Researcher: How does the starting minibinder sit on its target, protein RecA from a Gemmatimonadota bacterium?

Target sequence: MTLSALRLQLERVVAPSRVEADRLATGLAALDAALRGGLPRGQVTELAGPMGAGATTLLHHLVARAREAGWWVACVDATRTLAPRDWAPLAAGEGFTVVRPRAAARGAWCADVLLRSGAWPLVVLDGAPPLPRPVAVRLATLAREKDVAFVVVSHDPAAAPLGAAIRLGVTRRARRWRGGPARRPPIEVTVEKGGERVRLELDDIVPLPPRLAVHDEAPDRRGAGWQDGSATRPATRGPS

Starting design: MISIKILLILFRLFKEGPLTVLFSGPNGERFRADGTPRPDSVEMEIYQITPDGEFFIAYFRLKDREEMERLFRRI

Co-folded model of the target and the binder:
Amino acid sequence: MTLSALRLQLERVVAPSRVEADRLATGLAALDAALRGGLPRGQVTELAGPMGAGATTLLHHLVARAREAGWWVACVDATRTLAPRDWAPLAAGEGFTVVRPRAAARGAWCADVLLRSGAWPLVVLDGAPPLPRPVAVRLATLAREKDVAFVVVSHDPAAAPLGAAIRLGVTRRARRWRGGPARRPPIEVTVEKGGERVRLELDDIVPLPPRLAVHDEAPDRRGAGWQDGSATRPATRGPS
Amino acid sequence: MISIKILLILFRLFKEGPLTVLFSGPNGERFRADGTPRPDSVEMEIYQITPDGEFFIAYFRLKDREEMERLFRRI
């Protein structure tokens, strides 16, 4: 790589636009009402639910809303569960970043670096092992100091709650139903902490564009109305 | 197209262990950075991801934050 090519690809530091809103509206009216307008910057929100319960689907929805609102978003994808197709639409402009540690245990440290930077009003940590209390406290302090909405996705039902300011429980509730074929139950979200205690069914959450629904994320999707019947080519391939 | 702010964050991330970072540029560019700590530096390779493949963009081996900032002032 030549010095000229290097200079053409580097640019001056551009400070991201300040985000005026102090809450990220989820676009789900009942959830926004329960959370007094959405997910607050400066606080930790936990999305808690077993794999396949829809927490990843809810996460992708929230990230999409933030990107549509012009927020810069950084995601630590510690288990590599964010398929390349899922993030491609979110990268339409500057400010979307995915960090993939080689070991899931490094995820919390990656989040620490991202929070300390102050560059992203939304930081997501998905797939890290349960956080020890001192680590959780440190990350919450950084989120507060840097005015960052910090979202932690927890998939271990046996783990103690994170102690976040907001906790959303995510499940798929079986309905009693006569005679029909097996269907994916709707995603149910419960505001367990940090807002009005409500339980919501999320029948209208749409996964990322249908071409991204090829992966085994079906457990996180709603029933037939947003099925993963679309084939999606990978947005990224191996090394060049 | 890659801001110094992103590069400084990449440097901090890569100092502590090998990682892969995907990030977007202002015109919808998609980049992949692979970084590795070395005894006295951070080594990183940056690729642009396109529908036609991934293309090498830049290589850095940087000792510290000050060297990175000097590099940007010279460019």

Modeller: Every structure and binding effect here is predicted from modelled interfaces, not measured. The binder's first strand pairs with the target's Phe96–Arg100 strand. Its first helix lies against the target's Trp109, Val113, Ala119 and Trp120, while its C-terminal end covers the target's Leu6 and Leu10.

Researcher: The first step replaces binder residues: Ile4Leu, Pro26Ser, Arg30Phe and Leu71Val. The originals touch, respectively, the target's Val13, Glu94, the Trp87–Ala91 patch and Leu6.

Modeller: Predicted affinity decreases. The binder sits differently, with Leu4 grazing the target's Gln9 and the other three lacking steady partners. No single replacement can be blamed.

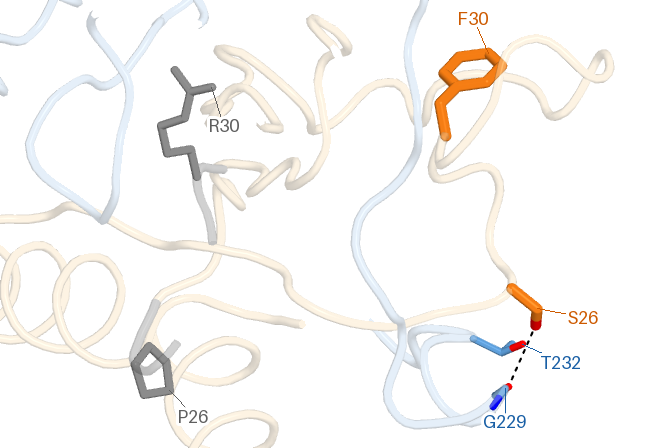
Arg30Phe and Pro26Ser with target Gly229 and Thr232; old side chains are gray, new ones orange and target residues blue. Only one of the repeated predictions is pictured each time, with dashes for its possible hydrogen bonds; a bond that most other predictions lack is treated as absent in the text.

Researcher: What about Ile2Leu, Pro26Asp, Asn27Val and Glu54Gln? Ile2 hydrogen-bonds to the target's Glu11 backbone, Pro26 meets Glu94, and Asn27 and Glu54 brush Ala92 and Arg237.

Modeller: They are predicted to weaken binding. In a different pose, only Gln54 among them reaches the target, faintly. Both steps so far remove Pro26, so its rigid ring may help shape the turn.

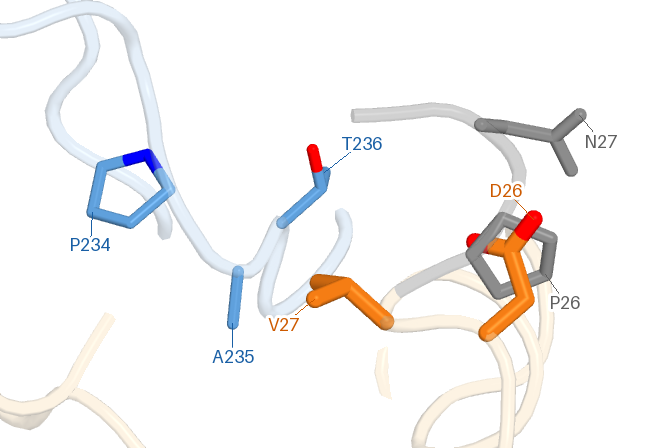
Pro26Asp and Asn27Val with target Pro234, Ala235 and Thr236.

Researcher: And Phe60Tyr, where the phenylalanine has no steady target partner?

Modeller: It is predicted to be harmless, with no gain. The pose shifts, but tyrosine finds no partner either, so its hydroxyl probably adds little.

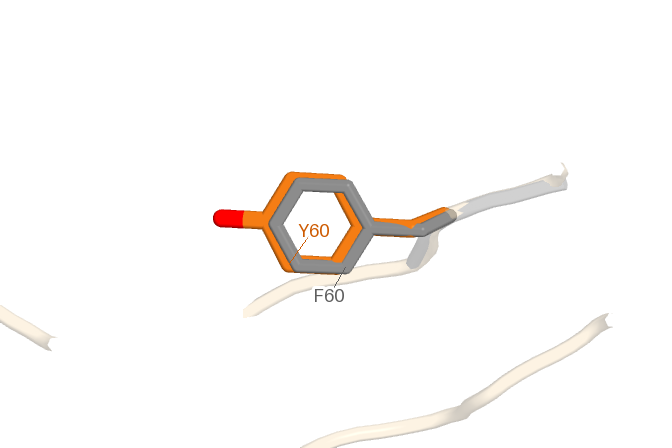
Phe60Tyr, with no target residue close enough to draw.

Researcher: Now Phe60Tyr with Ile4Thr, Arg12Leu and Ser24Ala. Ile4 touches the target's Val13, Arg12 lies near Arg116, and Ser24 meets Ala91 and hydrogen-bonds to the Gly93, Gly95 and Phe96 backbone.

Modeller: This variant is less likely to bind, by the model. Its pose differs: Thr4 keeps Val13 and Leu12 meets Ser117, but Ala24 holds nothing. Losing the serine hydroxyl may outweigh any relief of charge repulsion.

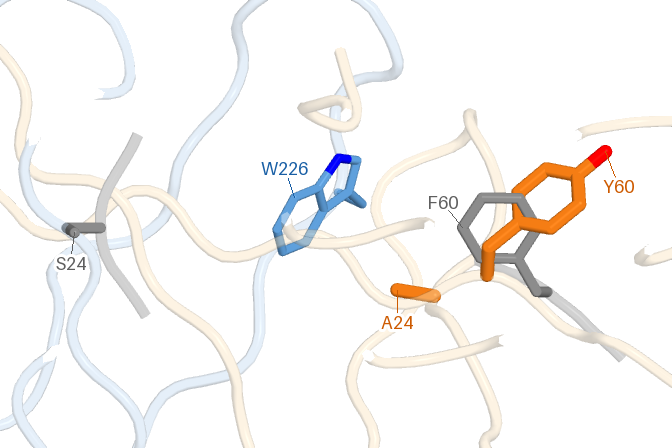
Ser24Ala and Phe60Tyr with target Trp226.

Researcher: What does Lys5Leu do? The lysine rests against the target's Ala119.

Modeller: Predicted affinity increases greatly, and this becomes the reference. Leucine keeps Ala119 and adds the target's Trp72 as the pose shifts. A compact hydrophobic side chain probably suits this nonpolar patch better than a charged one.

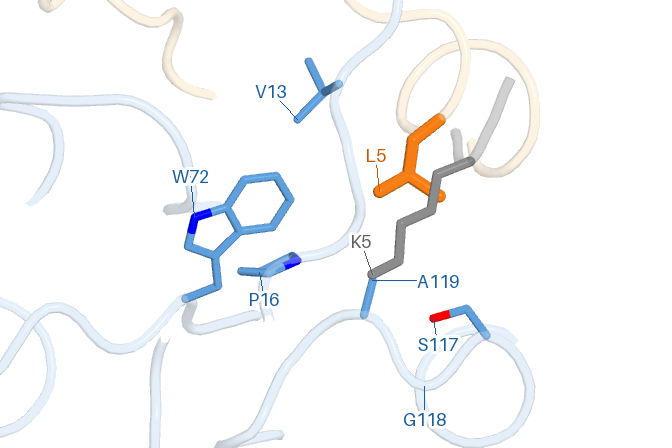
Lys5Leu with target Val13, Trp72 and Ala119.

Researcher: With Leu5 in place, consider Ile2Glu, Arg12Asn, Asp34Asn and Glu54Phe. Ile2 now engages the target's Leu8 and Gln9, Arg12 skims Trp109 and Val113, and the others lack steady contacts.

Modeller: They are predicted to be very harmful. Glu2 lands against the target's Trp72 and Glu94, Asn12 loses contact, and the other two only graze the target. Repulsion between the glutamates may contribute.

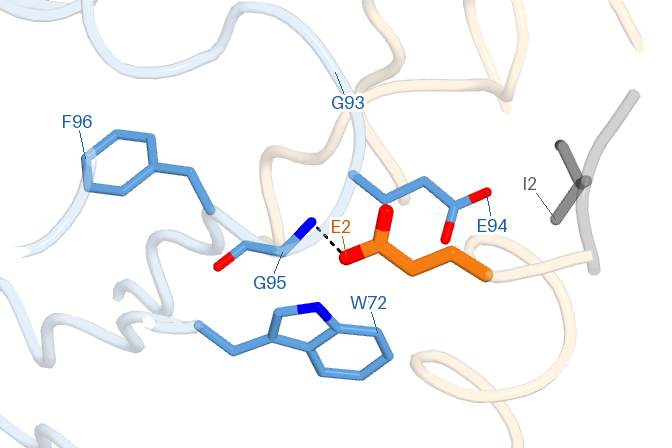
Ile2Glu with target Trp72 and Glu94.

Researcher: Next is Leu22Tyr. Leucine contacts the target's Trp87, Val98 and Arg100, with a backbone hydrogen bond to Val98.

Modeller: Predicted affinity is essentially unchanged, so the reference stays. Tyrosine keeps all those contacts, suggesting room for either side chain.

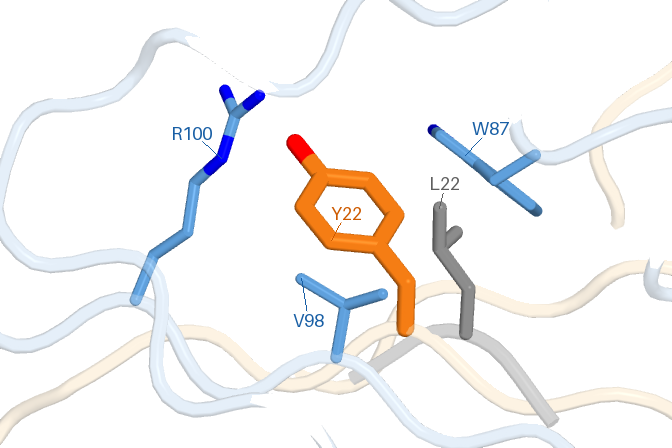
Leu22Tyr with target Trp87, Val98 and Arg100.

Researcher: How about Ile4Val, Ser24Phe, Ile49Val and Phe72Leu? Ile4 bonds to the target's Glu11 backbone, Ser24 has its hydrogen-bond network, Ile49 brushes Trp87, and Phe72 meets the target's Glu11 and Arg12.

Modeller: Binding is predicted to weaken sharply, and no trustworthy pose emerges. Phenylalanine, like alanine earlier, lacks serine's hydroxyl and could also crowd the target's loop, though neither replacement appears alone.

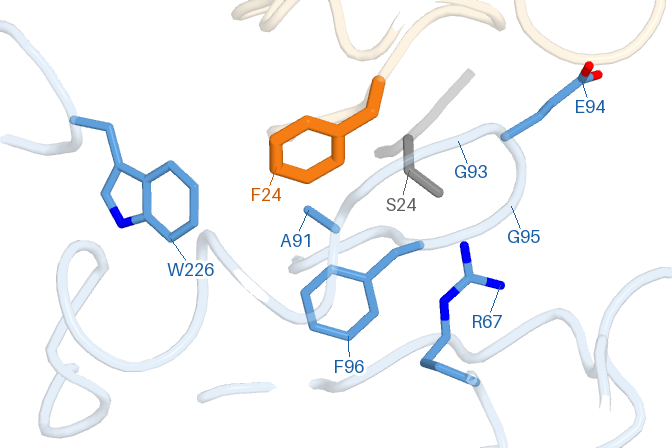
Ser24Phe with target Ala91, Gly93, Gly95 and Phe96.

Researcher: Take Leu5Phe, Gly25Asn, Arg30Tyr and Ile75Phe. The originals engage, in order, the target's Trp72 and Ala119, the Glu94 backbone, the Trp87–Ala91 patch and Leu10.

Modeller: By the model, binding is far less likely. The binder settles elsewhere, and all four positions lose those partners. The ring at position 5 may be too bulky, or the turn may need glycine's flexibility.

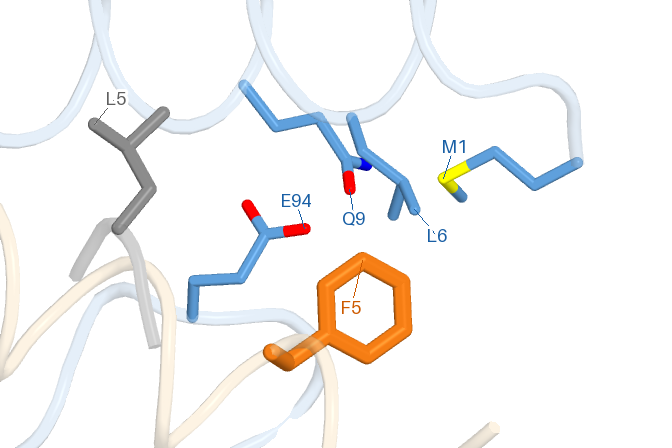
Leu5Phe with target Leu6, Gln9 and Glu94.

Researcher: And Ile9Thr? Isoleucine leans on the target's Trp120.

Modeller: This one replacement is predicted to be very harmful, leaving the binder's placement uncertain. Threonine is smaller and polar, so it probably covers the tryptophan poorly.

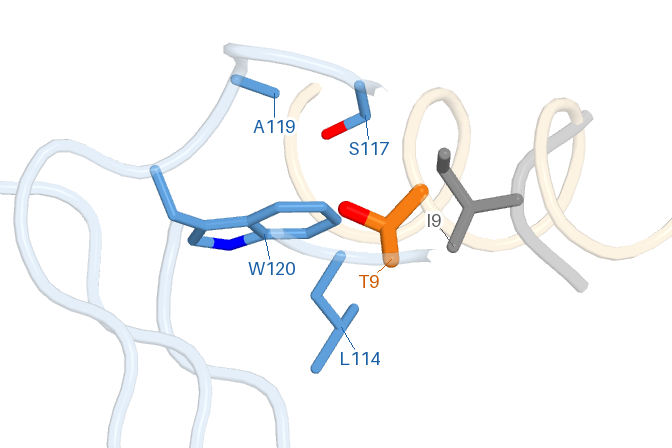
Ile9Thr, overlaid on the reference pose, with target Leu114, Ala119 and Trp120.

Researcher: What of Glu54Gln alone? The glutamate has no steady contact in the reference.

Modeller: Predicted affinity decreases steeply. The pose changes, with glutamine just reaching the target's Pro84. The contacts don't explain so large an effect.

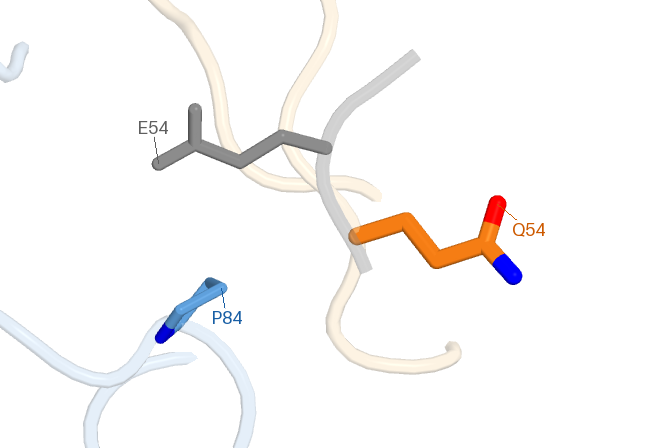
Glu54Gln with target Pro84.

Researcher: Then Ile2Val, Leu5Met, Thr20Trp and Glu43Thr. Ile2 meets the target's Leu8 and Gln9, Leu5 meets Trp72 and Ala119, Thr20 pairs with the Arg100 backbone, and Glu43 grazes Gly238.

Modeller: The set is predicted to weaken binding greatly, with no reliable pose to inspect. A bulky tryptophan might disturb strand pairing, but losing Leu5 could matter too.

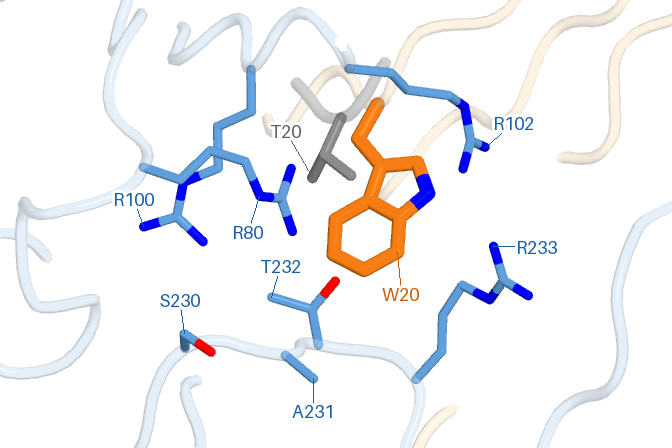
Thr20Trp with target Arg80, Arg100 and Arg102.

Researcher: How does Val21Ile fare? Valine sits against the target's Val99.

Modeller: It is predicted to be harmful. Isoleucine keeps Val99, but the binder shifts: despite new contacts elsewhere, its Leu13 loses Val99 and its Leu5 loses Trp72. The extra carbon may displace the neighbouring helix.

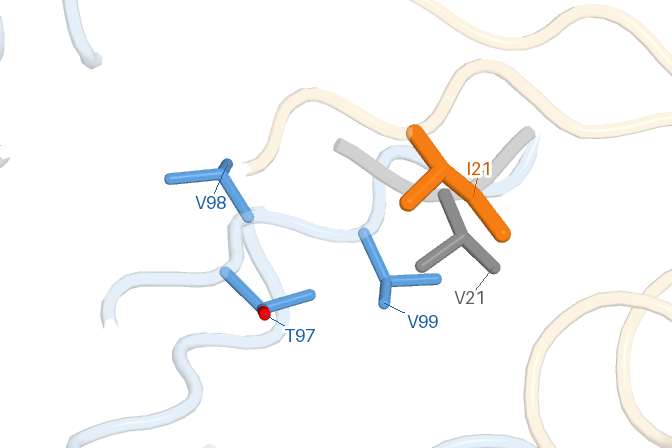
Val21Ile with target Thr97, Val98 and Val99.

Researcher: Consider Ile4Tyr, Leu22Tyr, Arg32Lys and Thr36Val. Ile4 bonds to the target's Glu11 backbone, Leu22 contacts Trp87, Val98 and Arg100, and the others have no steady partners.

Modeller: Together they are predicted to strengthen binding, and all four join Leu5 in the reference. Tyr4 rests on the target's Leu10, Tyr22 trades Trp87 for Pro84, and Lys32 and Val36 stay unengaged. Leu22Tyr alone was neutral, so Tyr4's hydrophobic contact is a plausible contributor, though it is not isolated.

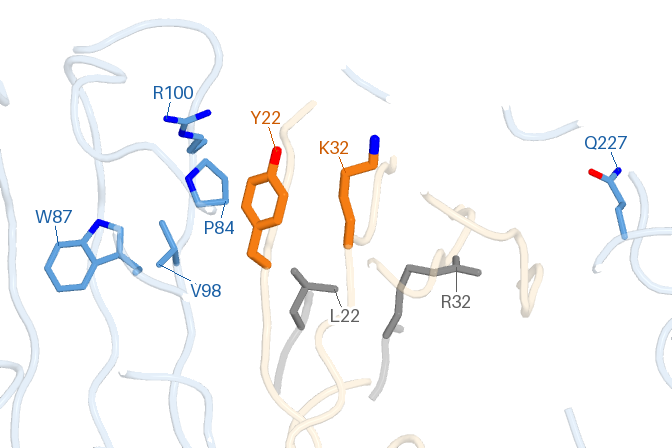
Leu22Tyr and Arg32Lys with target Pro84, Trp87, Val98 and Arg100.

Researcher: From there, Leu19His, Pro26His, Tyr47Glu and Phe72Trp? Leu19 skims the target's Val99–Arg102 stretch and Cys110, Pro26 meets Glu94, Tyr47 lacks a partner, and Phe72 covers Leu6 and Leu10.

Modeller: This design is much less likely to bind, by the model, and its pose is unresolved. Polar histidine may suit Leu19's largely nonpolar surroundings poorly, and Pro26 is lost again.

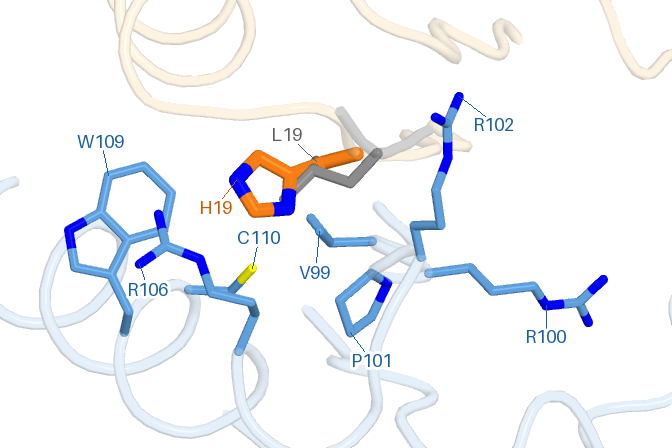
Leu19His with target Val99, Pro101, Trp109 and Cys110.

Researcher: And Pro18Glu, Tyr59Ser, Leu71Val and Ile75Leu? Pro18 touches the target's Arg102, Ile75 brushes Leu3, and the others make no steady contact.

Modeller: The combination is predicted to be harmless but no better, so it is not kept. Glu18 gains a salt bridge and a backbone hydrogen bond with Arg102, while the rest stay unengaged. Exposed salt bridges often add little, or the other replacements may offset this one.

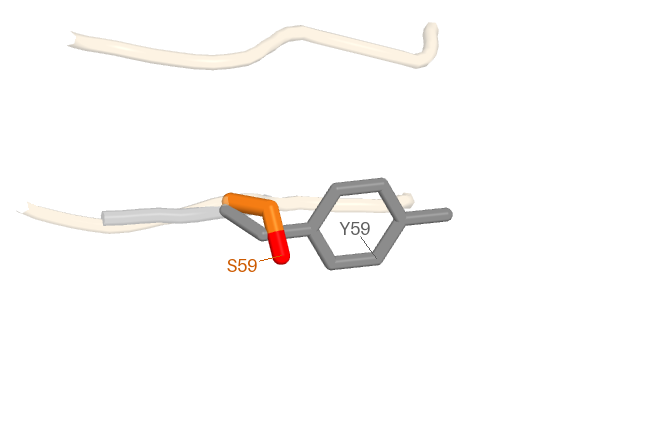
Tyr59Ser, with no target residue within drawing range.

Researcher: What happens with Ile6Glu? Isoleucine lies against the target's Trp120.

Modeller: Predicted affinity decreases markedly. The pose shifts, and glutamate only grazes the target's Thr97 and Trp120. A charge is probably costly where hydrophobic packing used to be.

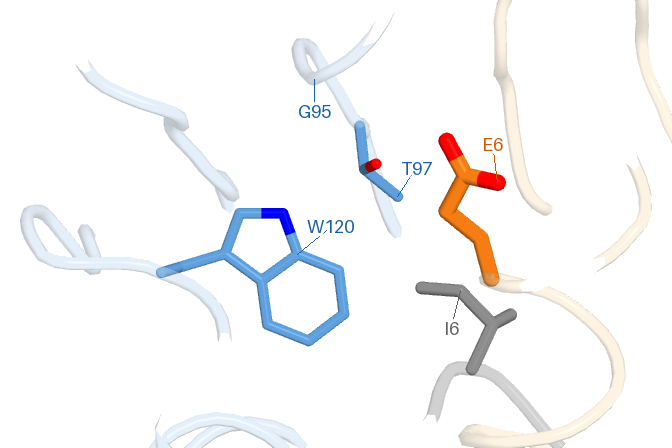
Ile6Glu with target Gly95, Thr97 and Trp120.

Researcher: Which design is best overall?

Modeller: The one carrying Ile4Tyr, Lys5Leu, Leu22Tyr, Arg32Lys and Thr36Val. Its modelled interface is confident, and it is predicted to bind far better than the start.

Final design: MISYLILLILFRLFKEGPLTVYFSGPNGERFKADGVPRPDSVEMEIYQITPDGEFFIAYFRLKDREEMERLFRRI

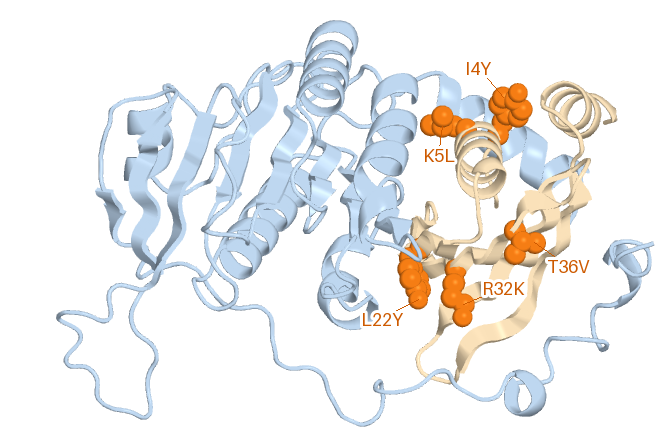
The final complex, with the target pale blue, the binder pale orange and the replaced side chains as orange spheres.

Researcher: So what does this target want from a binder?

Modeller: The predictions favor a hydrophobic helix face beside a paired strand. Single replacements give the clearest guidance: leucine at binder position 5 near the target's Ala119, isoleucines at 6 and 9 against Trp120, and valine rather than isoleucine at 21 against Val99. Position 22 accepts leucine or tyrosine, and Glu54 is worth keeping for unclear reasons.

Grouped replacements more tentatively favor Ser24's hydroxyl, the Gly25–Pro26 turn, Arg30 against the target's Ala88 and Ala91, and Tyr4 and Phe72 over the target's Leu10. The predictions argue against polar or charged side chains on the helix's hydrophobic face, and against extra bulk where the strand meets the target's Val99.